The starting design is a nanobody that rests its CDR3 loop against the ribonuclease VapC from Verrucomicrobiota. Every structure and binding outcome here is a computational prediction, and none comes from an assay.

Target: MKYLLDVNVLVAWGWADHAEHDRVARWIGGVRRKGGTVLLTSAVPQLGFVRVSVQRTGGQVSPEAAGRVLAGMLRSLAGGHEFLPDDQEASQWPEWCQSAARTTDAHLIALAKAHGAELATLDQGIPGACVIP

Starting nanobody: QVQLQESGGGLVQAGGSLRLSCAASGRTDGIEVMAWFRQTPGKEREFVAAIRMSDGKALYADSVKGRLTISRGNAKNTVSLQMNVLKPDDTAVYYCAAFEIVGNIFYAYWGQGTQVTVSS

In silico complex, binder last:
């Protein structure tokens, strides 16, 4: 089973005070224990994590420092992570994507499906996504 | 693991000054950044100023540059916010925050907030 991690999952995972941190940490631990599961990240969710982390610290955490934290998070998956290059063009959109706020969600769903993965997310409003329990 | 206590809030006339203080207690050895945020009712919490505890480098929101100064205090793990030339728009609850990285995880700690009210 392959899961592409949404930006909100990375943020909740990487910030211990996030309201959903325990939920995401528990889910990641659970899927890692099952075996045969690969957790994917791609450029858009990784950049989202870096941007949020810089903004949340008023710029005192640099993009480089936030990137190092992200790299450490992914290394903790001990080979259970793969980087998925983003090969999806922004030329086609599903019918449910009717607003600017949904464009990233729709893009990530398409990327996940093209590579036999599910999009793992905290957002219950994304058709076809795996909402982390 | 880290508790933050703000002090120094109050009522002041426009053009006046206040000095806010925040002290961190508990397991404070790993704190890398301390900061001030503020919030008015019905709005999101807004960044004001942050200081890197290792060298005192400060960064400010554009809206407060030149009027507010964050500095490390005399006591360890203490920061202050000197607020000069206060405007009614500065009225808010001011929150102290501390940030650390432990392993591969960011931690943020928040104080209870202190009210600053600037009357015209």
């Amino acid at each position: 089973m392959k899961y592409l991690l949404d930006v909100n999952v990375l943020v909740a995972w990487g910030w211990a005070d996030h309201a959903e941190h325990d939920r995401v940490a528990r889910w990641i631990g659970g899927v890692r224990r099952k075996g045969g599961t690969v957790l994917l990240t791609s450029a858009v969710p990784q950049l989202g994590f870096v941007r949020v982390s810089v903004q949340r610290t008023g710029g005192q955490v640099s993009p480089e420092a936030a990137g190092r934290v992200l790299a450490g998070m992914l290394r903790s998956l001990a080979g259970g992570h793969e980087f998925l290059p983003d090969d999806q063009e922004a030329s086609q959109w599903p019918e449910w994507c009717q607003s600017a706020a949904r464009t990233t969600d729709a893009h990530l769903i398409a990327l996940a499906k093209a590579h036999g993965a599910e999009l793992a997310t905290l957002d219950q409003g994304i058709p076809g996504a795996c909402v982390i329990p | 693991q880290v508790q933050l206590q703000e002090s120094g809030g109050g009522l002041v006339q426009a053009g006046g000054s206040l000095r806010l203080s925040c002290a961190a207690s508990g397991r404070t050895d790993g704190i890398e950044v301390m900061a001030w945020f503020r919030q008015t009712p019905g709005k999101e919490r807004e960044f004001v100023a942050a200081i890197r505890m290792s060298d005192g480098k400060a960064l400010y929101a554009d809206s407060v540059k030149g009027r507010l100064t964050i500095s490390r205090g005399n006591a360890k793990n203490t920061v202050s916010l000197q607020m000069n030339v206060l405007k009614p728009d500065d009225t808010a609850v001011y929150y102290c925050a501390a940030f650390e990285i432990v392993g591969n995880i960011f931690y943020a700690y928040w104080g209870q907030g202190t009210q600053v009210t600037v009357s015209s």

Numbering runs sequentially along each chain, with no antibody scheme. In CDR3, Phe106 nestles among the target's Trp15, Phe49, Ser53, Val61, Ala66 and Val69, while its backbone hydrogen-bonds to those of target Gly14 and Ala16. CDR1, CDR2 and the framework meet a second target loop, around Gly58 and Gln60. Each mutant is built on the best design so far, the incumbent, and compared with it.

## Mutant 1: I51N+N104L

Ile51 in CDR2 grazes target Gln60. Asn104 in CDR3 lies against target Gly72 and Met73, hydrogen-bonding to the glycine's backbone. Predicted affinity declines steeply, and no reliable bound structure emerges. Leucine's side chain cannot make that hydrogen bond, though either edit could be responsible.

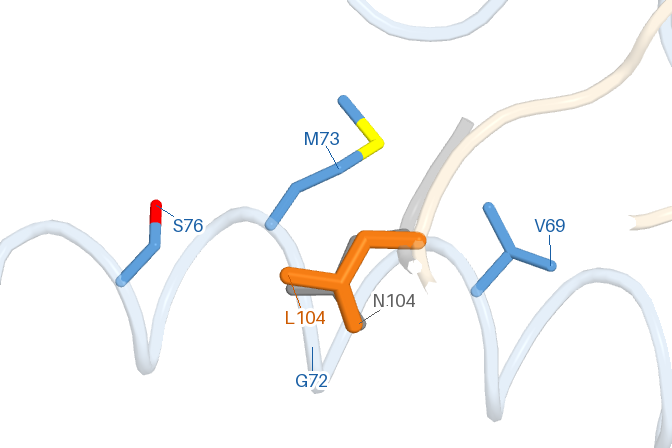
N104L beside target Val69, Gly72, Met73 and Ser76, with the old side chain gray, the new one orange and target residues blue. These views use one predicted model apiece and draw its polar contacts as dashes; the discussion ignores those that don't recur across predictions.

## Mutant 2: V33Y+F106T

Val33 in CDR1 touches target Gln60, and Phe106 fills the largely hydrophobic pocket by target Trp15. The pair is likely very detrimental to binding, with no convincing placement. Small, polar threonine may underfill the pocket, or tyrosine may crowd target Gln60.

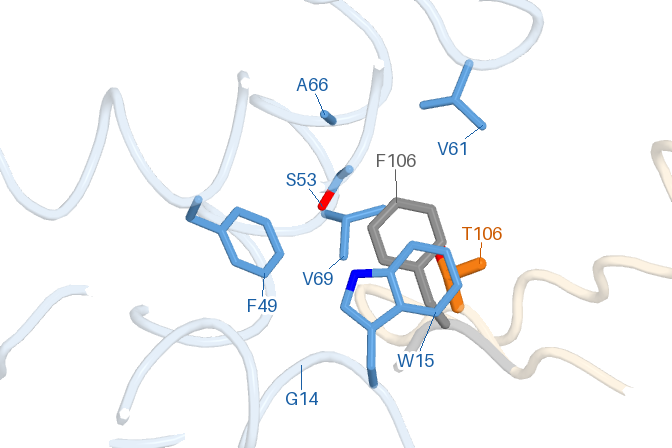
F106T laid onto the earlier pose, near target Trp15, Phe49 and Val69.

## Mutant 3: F99L+N104L

Phe99 in CDR3 contacts target Trp15, Arg56 and Thr57, while Asn104 bonds to target Gly72. Introducing both leucines is predicted to lower binding sharply, leaving the complex unresolved. Losing an aromatic face, a hydrogen bond or both could explain it.

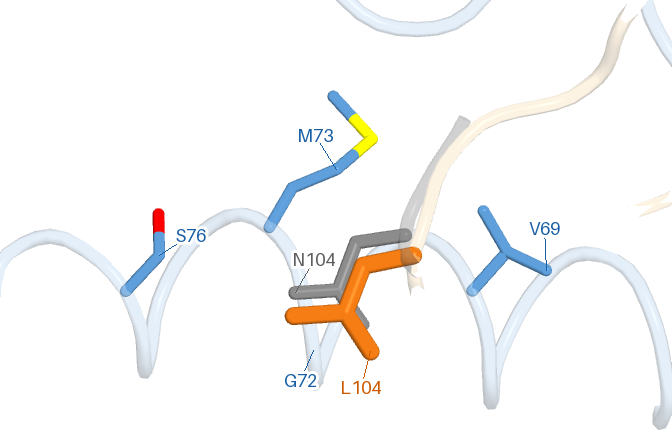
N104L near target Gly72 and Met73.

## Mutant 4: I51V+F106V

Valine replaces both Ile51, at the edge of target Gln60, and the pocket residue Phe106. Modelled binding loosens greatly, with no dependable pose. Valine is hydrophobic but perhaps too short for the pocket, although I51V may contribute.

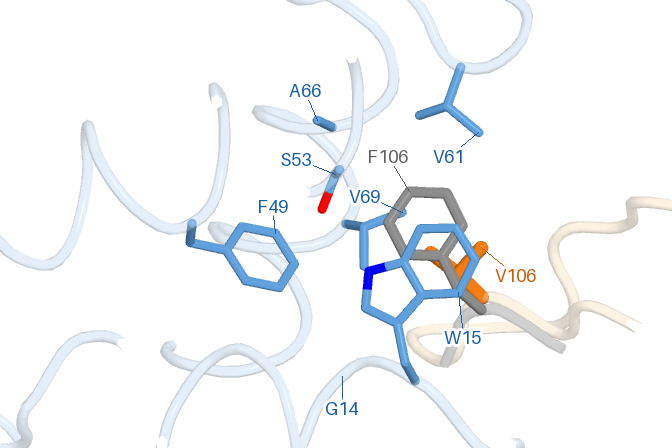
F106V among target Trp15, Val61 and Val69.

## Mutant 5: R52H+F106Y

Arg52 in CDR2 brushes target Gln60, and Phe106 reaches target Phe49. With these edits installed, the nanobody is expected to be a far inferior binder. Its position becomes uncertain. Tyrosine's hydroxyl may be costly to bury, but its effect cannot be separated from the histidine's.

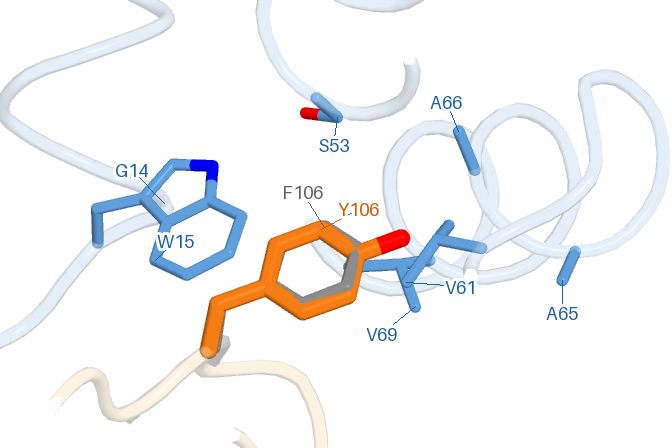
F106Y near target Trp15, Ser53 and Ala66.

## Mutant 6: R52K+F106I

The same residues change: Arg52, near target Gln60, and Phe106, in the pocket. In this model, the pair appears to improve binding, and the mutant becomes the incumbent.

Ile106 keeps the backbone bonds and touches target Trp15, Val61 and Val69, while Lys52 has no lasting contact. Framework Phe37 gains target Thr57, though binder Ala50 and Lys57 lose their backbone bonds to target Gln60. Isoleucine may supply enough nonpolar bulk while letting the nanobody settle differently, but neither edit can take sole credit.

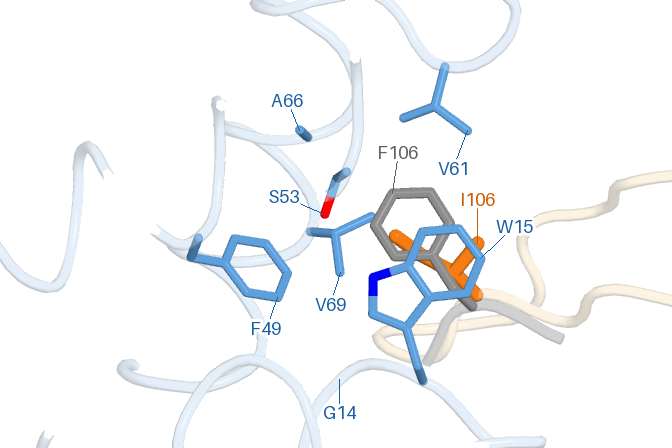
F106I among target Trp15, Phe49, Val61 and Val69.

## Mutant 7: L59F+A108V

Leu59 in CDR2 now skims target Gln60, and Ala108 in CDR3 rests on target Trp15. Predicted affinity falls far below the incumbent's, without a trustworthy structure. Both edits add bulk, so crowding is plausible.

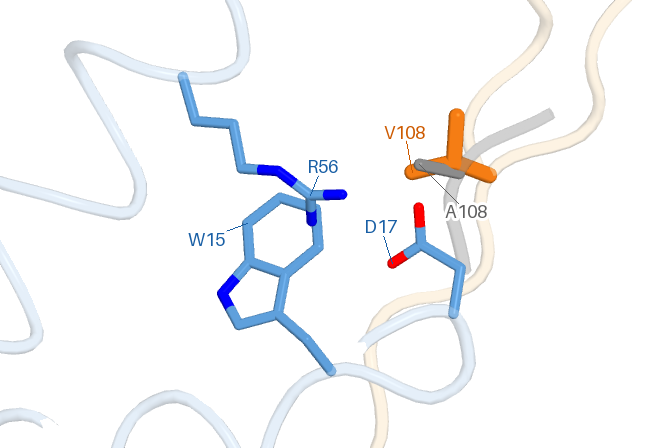
A108V beside target Trp15, Asp17 and Arg56.

## Mutant 8: A50P

Ala50 in CDR2 sits against target Gln60. Proline here is predicted to be detrimental to binding. It adds contact with target Gly58, and binder Trp110 bonds to target Asp17. However, Phe37 loses target Thr57 and Ile106 loses target Val61, suggesting that the rigid ring shifts the nanobody unfavorably.

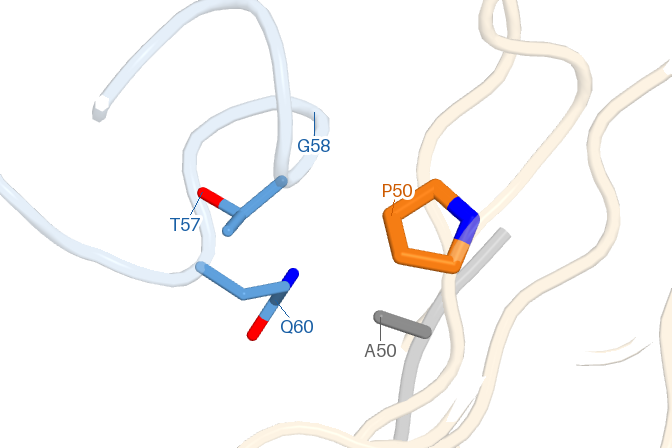
A50P beside target Thr57, Gly58 and Gln60.

## Mutant 9: N104T+A108W

Asn104 bonds to target Gly72, and Ala108 touches target Trp15. Introducing these edits is expected to lower binding drastically. No credible complex results. Threonine may fall short of the hydrogen bond, or tryptophan may not fit.

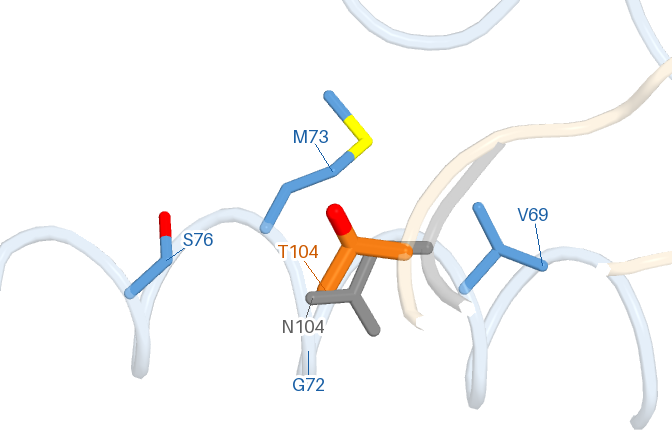
N104T near target Gly72, Met73 and Ser76.

## Mutant 10: L59F+Y107R

Leu59 lies at the fringe of target Gln60, and Tyr107 in CDR3 covers target Ala16. The pair roughly preserves modelled binding, so the incumbent stays. Both new residues keep those contacts, and the backbone of binder Ala108 gains a bond to target Asp17. Touching target Ala16 apparently needs no ring.

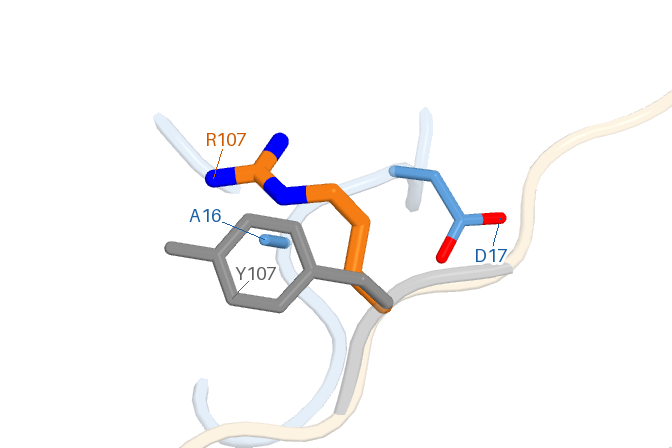
Y107R beside target Ala16 and Asp17.

## Mutant 11: Y107I+A108E

Tyr107 and Ala108 lean on target Ala16 and Trp15, respectively. With both replaced, the prediction is a much poorer binder with no settled placement. Glutamate could be repelled by target Asp17, or branched isoleucine could strain CDR3.

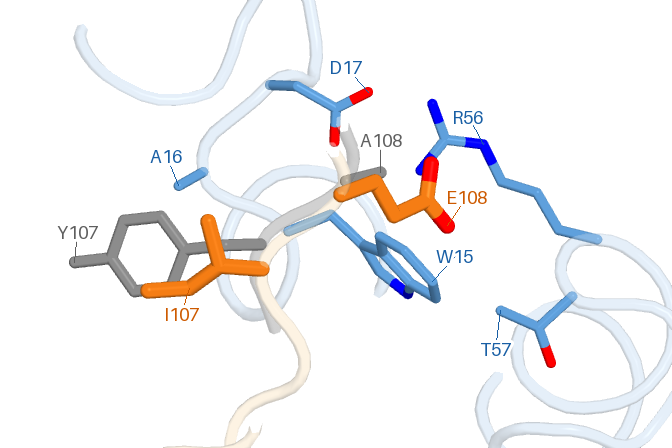
Y107I+A108E laid onto the earlier pose, near target Trp15, Ala16 and Asp17.

## Mutant 12: I106W

Ile106 contacts target Trp15, Val61 and Val69. In this model, tryptophan leaves binding far worse and the pose undefined. This lone edit implicates position 106 directly: the double ring probably exceeds the available space.

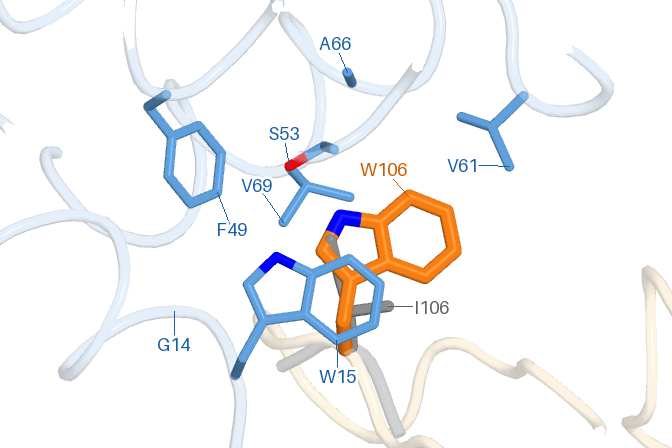
I106W among target Trp15, Phe49 and Val69.

## Mutant 13: L59F

Leu59, with its glancing contact to target Gln60, now changes alone. Predicted affinity improves, and Phe59 joins the incumbent. It still only grazes that glutamine, so the contacts don't explain the gain. In hindsight, A108V looks responsible for the loss in mutant 7, and Y107R seems to cancel the benefit in mutant 10.

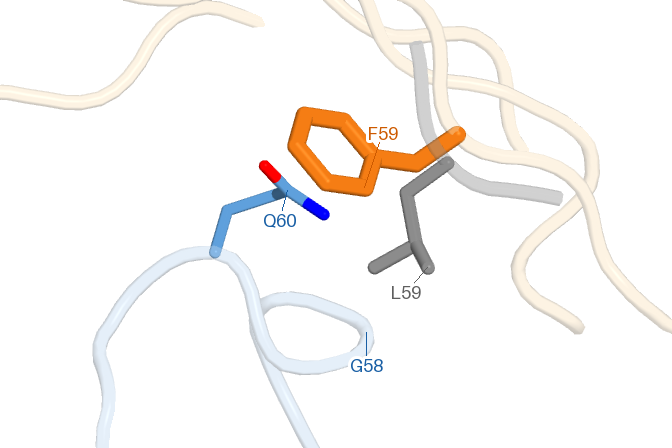
L59F near target Gly58 and Gln60.

## Mutant 14: Y107F

Tyr107 lies over target Ala16. Removing its hydroxyl is predicted to be neutral for binding, and the edit is not kept. Phenylalanine makes the same contact, suggesting the hydroxyl adds little.

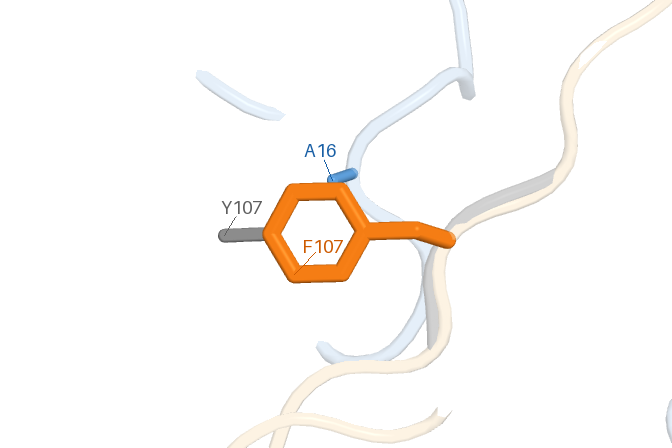
Y107F beside target Ala16.

## Mutant 15: F99Q

In the incumbent, Phe99 presses against target Thr57. Introducing glutamine lowers computed binding severely, and no reliable arrangement remains. A flexible, polar side chain probably cannot replace the ring's broad nonpolar surface.

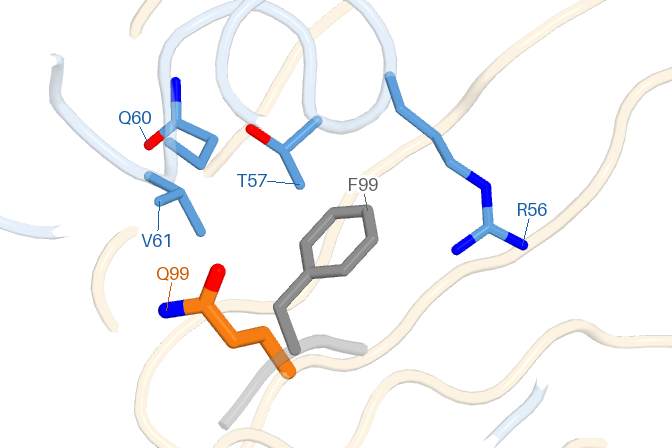
F99Q laid onto the earlier pose, near target Arg56, Thr57 and Gln60.

## Mutant 16: I101W+A108R

Ile101 in CDR3 meets target Val69, and Ala108 meets target Trp15. Together the edits loosen predicted binding substantially.

Trp101 adds contact with target Ala65, and Arg108 forms a salt bridge with target Asp17. Yet framework Phe37 and Phe47 lose target Thr57 and Gly58, and Asn104 loses its bond to target Gly72. The larger side chains may win local contacts by prying the rest of the interface apart.

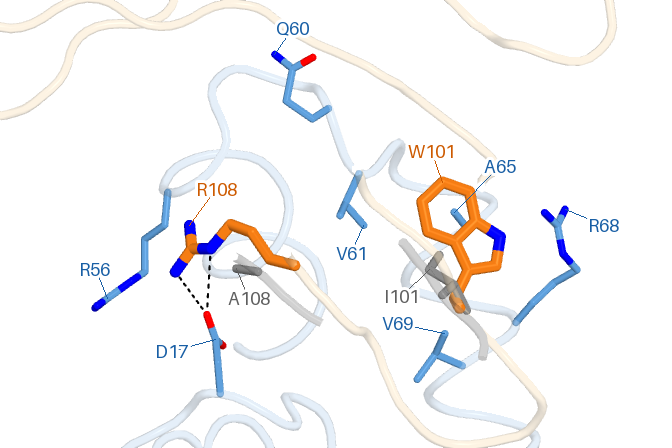
I101W+A108R near target Asp17, Ala65 and Val69.

## Mutant 17: V33N+A108G

Val33 touches target Gln60, and Ala108 sits on target Trp15. With these edits installed, the nanobody is expected to be a far superior binder, and it becomes the incumbent.

Asn33 hydrogen-bonds to target Gln60, the Gly108 backbone bonds to target Asp17, and Phe99 gains target Trp15 and Gln60. An amide is a natural partner for glutamine, and dropping a methyl may let CDR3 lie closer. How the gain divides between them is unknown.

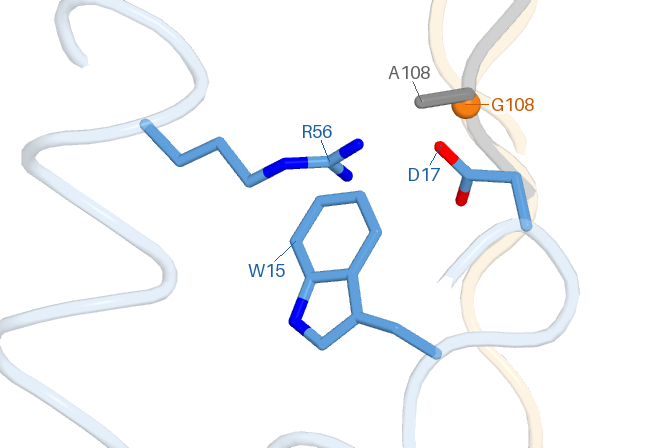
A108G beside target Trp15, Asp17 and Arg56.

## Mutant 18: F59L+I105R

Phe59 now lacks a consistent target contact, while Ile105 in CDR3 touches target Ala16. Modelled binding appears no better or worse, so the incumbent stands. Leu59 brushes target Gly58 and Gln60. Arg105 bonds to the backbone of target Trp13, but Asn33 loses its bond to target Gln60, so gains and losses may cancel.

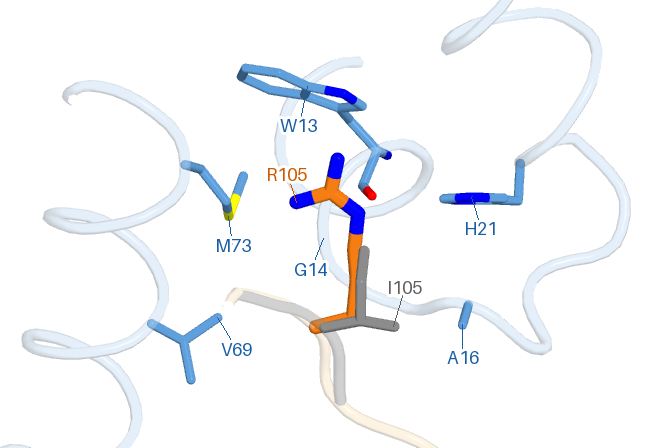
I105R near target Trp13, Gly14 and Ala16.

## What this target wants

The best design is mutant 17, which carries V33N+R52K+L59F+F106I+A108G and is predicted to bind far better than the start, with a confidently modelled interface.

Final nanobody: QVQLQESGGGLVQAGGSLRLSCAASGRTDGIENMAWFRQTPGKEREFVAAIKMSDGKAFYADSVKGRLTISRGNAKNTVSLQMNVLKPDDTAVYYCAAFEIVGNIIYGYWGQGTQVTVSS

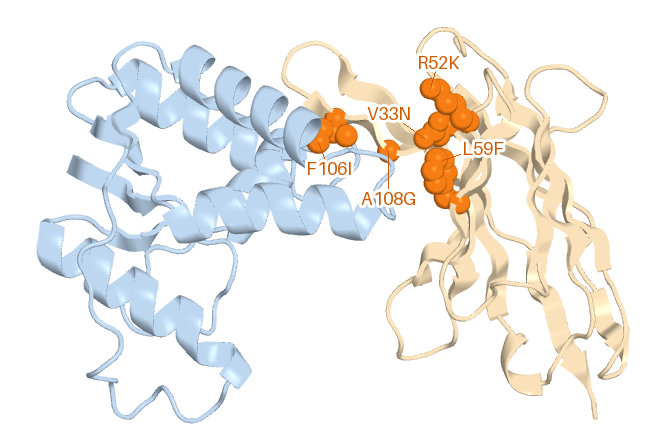
The final complex, with the target pale blue, the binder pale orange and side chains that differ from the start as orange spheres.

The predictions favor a CDR3 whose backbone hydrogen-bonds to target Gly14, Ala16 and Asp17. Binder position 106 suits a moderately sized hydrophobic residue, such as isoleucine, against target Trp15 and Val69. Position 108 is best kept tiny, since every mutant enlarging it fares far worse. Phe99 is worth retaining, as is probably Asn104 for its bond to target Gly72, although it is never edited alone. Position 107 accepts tyrosine or phenylalanine.

Around target Thr57, Gly58 and Gln60, the favored binder offers Asn33, Phe37, Phe47 and Ala50, with Phe59 nearby. The predictions argue against tryptophan at 106, glutamine at 99 and proline at 50, and against bulk that adds a contact in one place while costing others across the interface.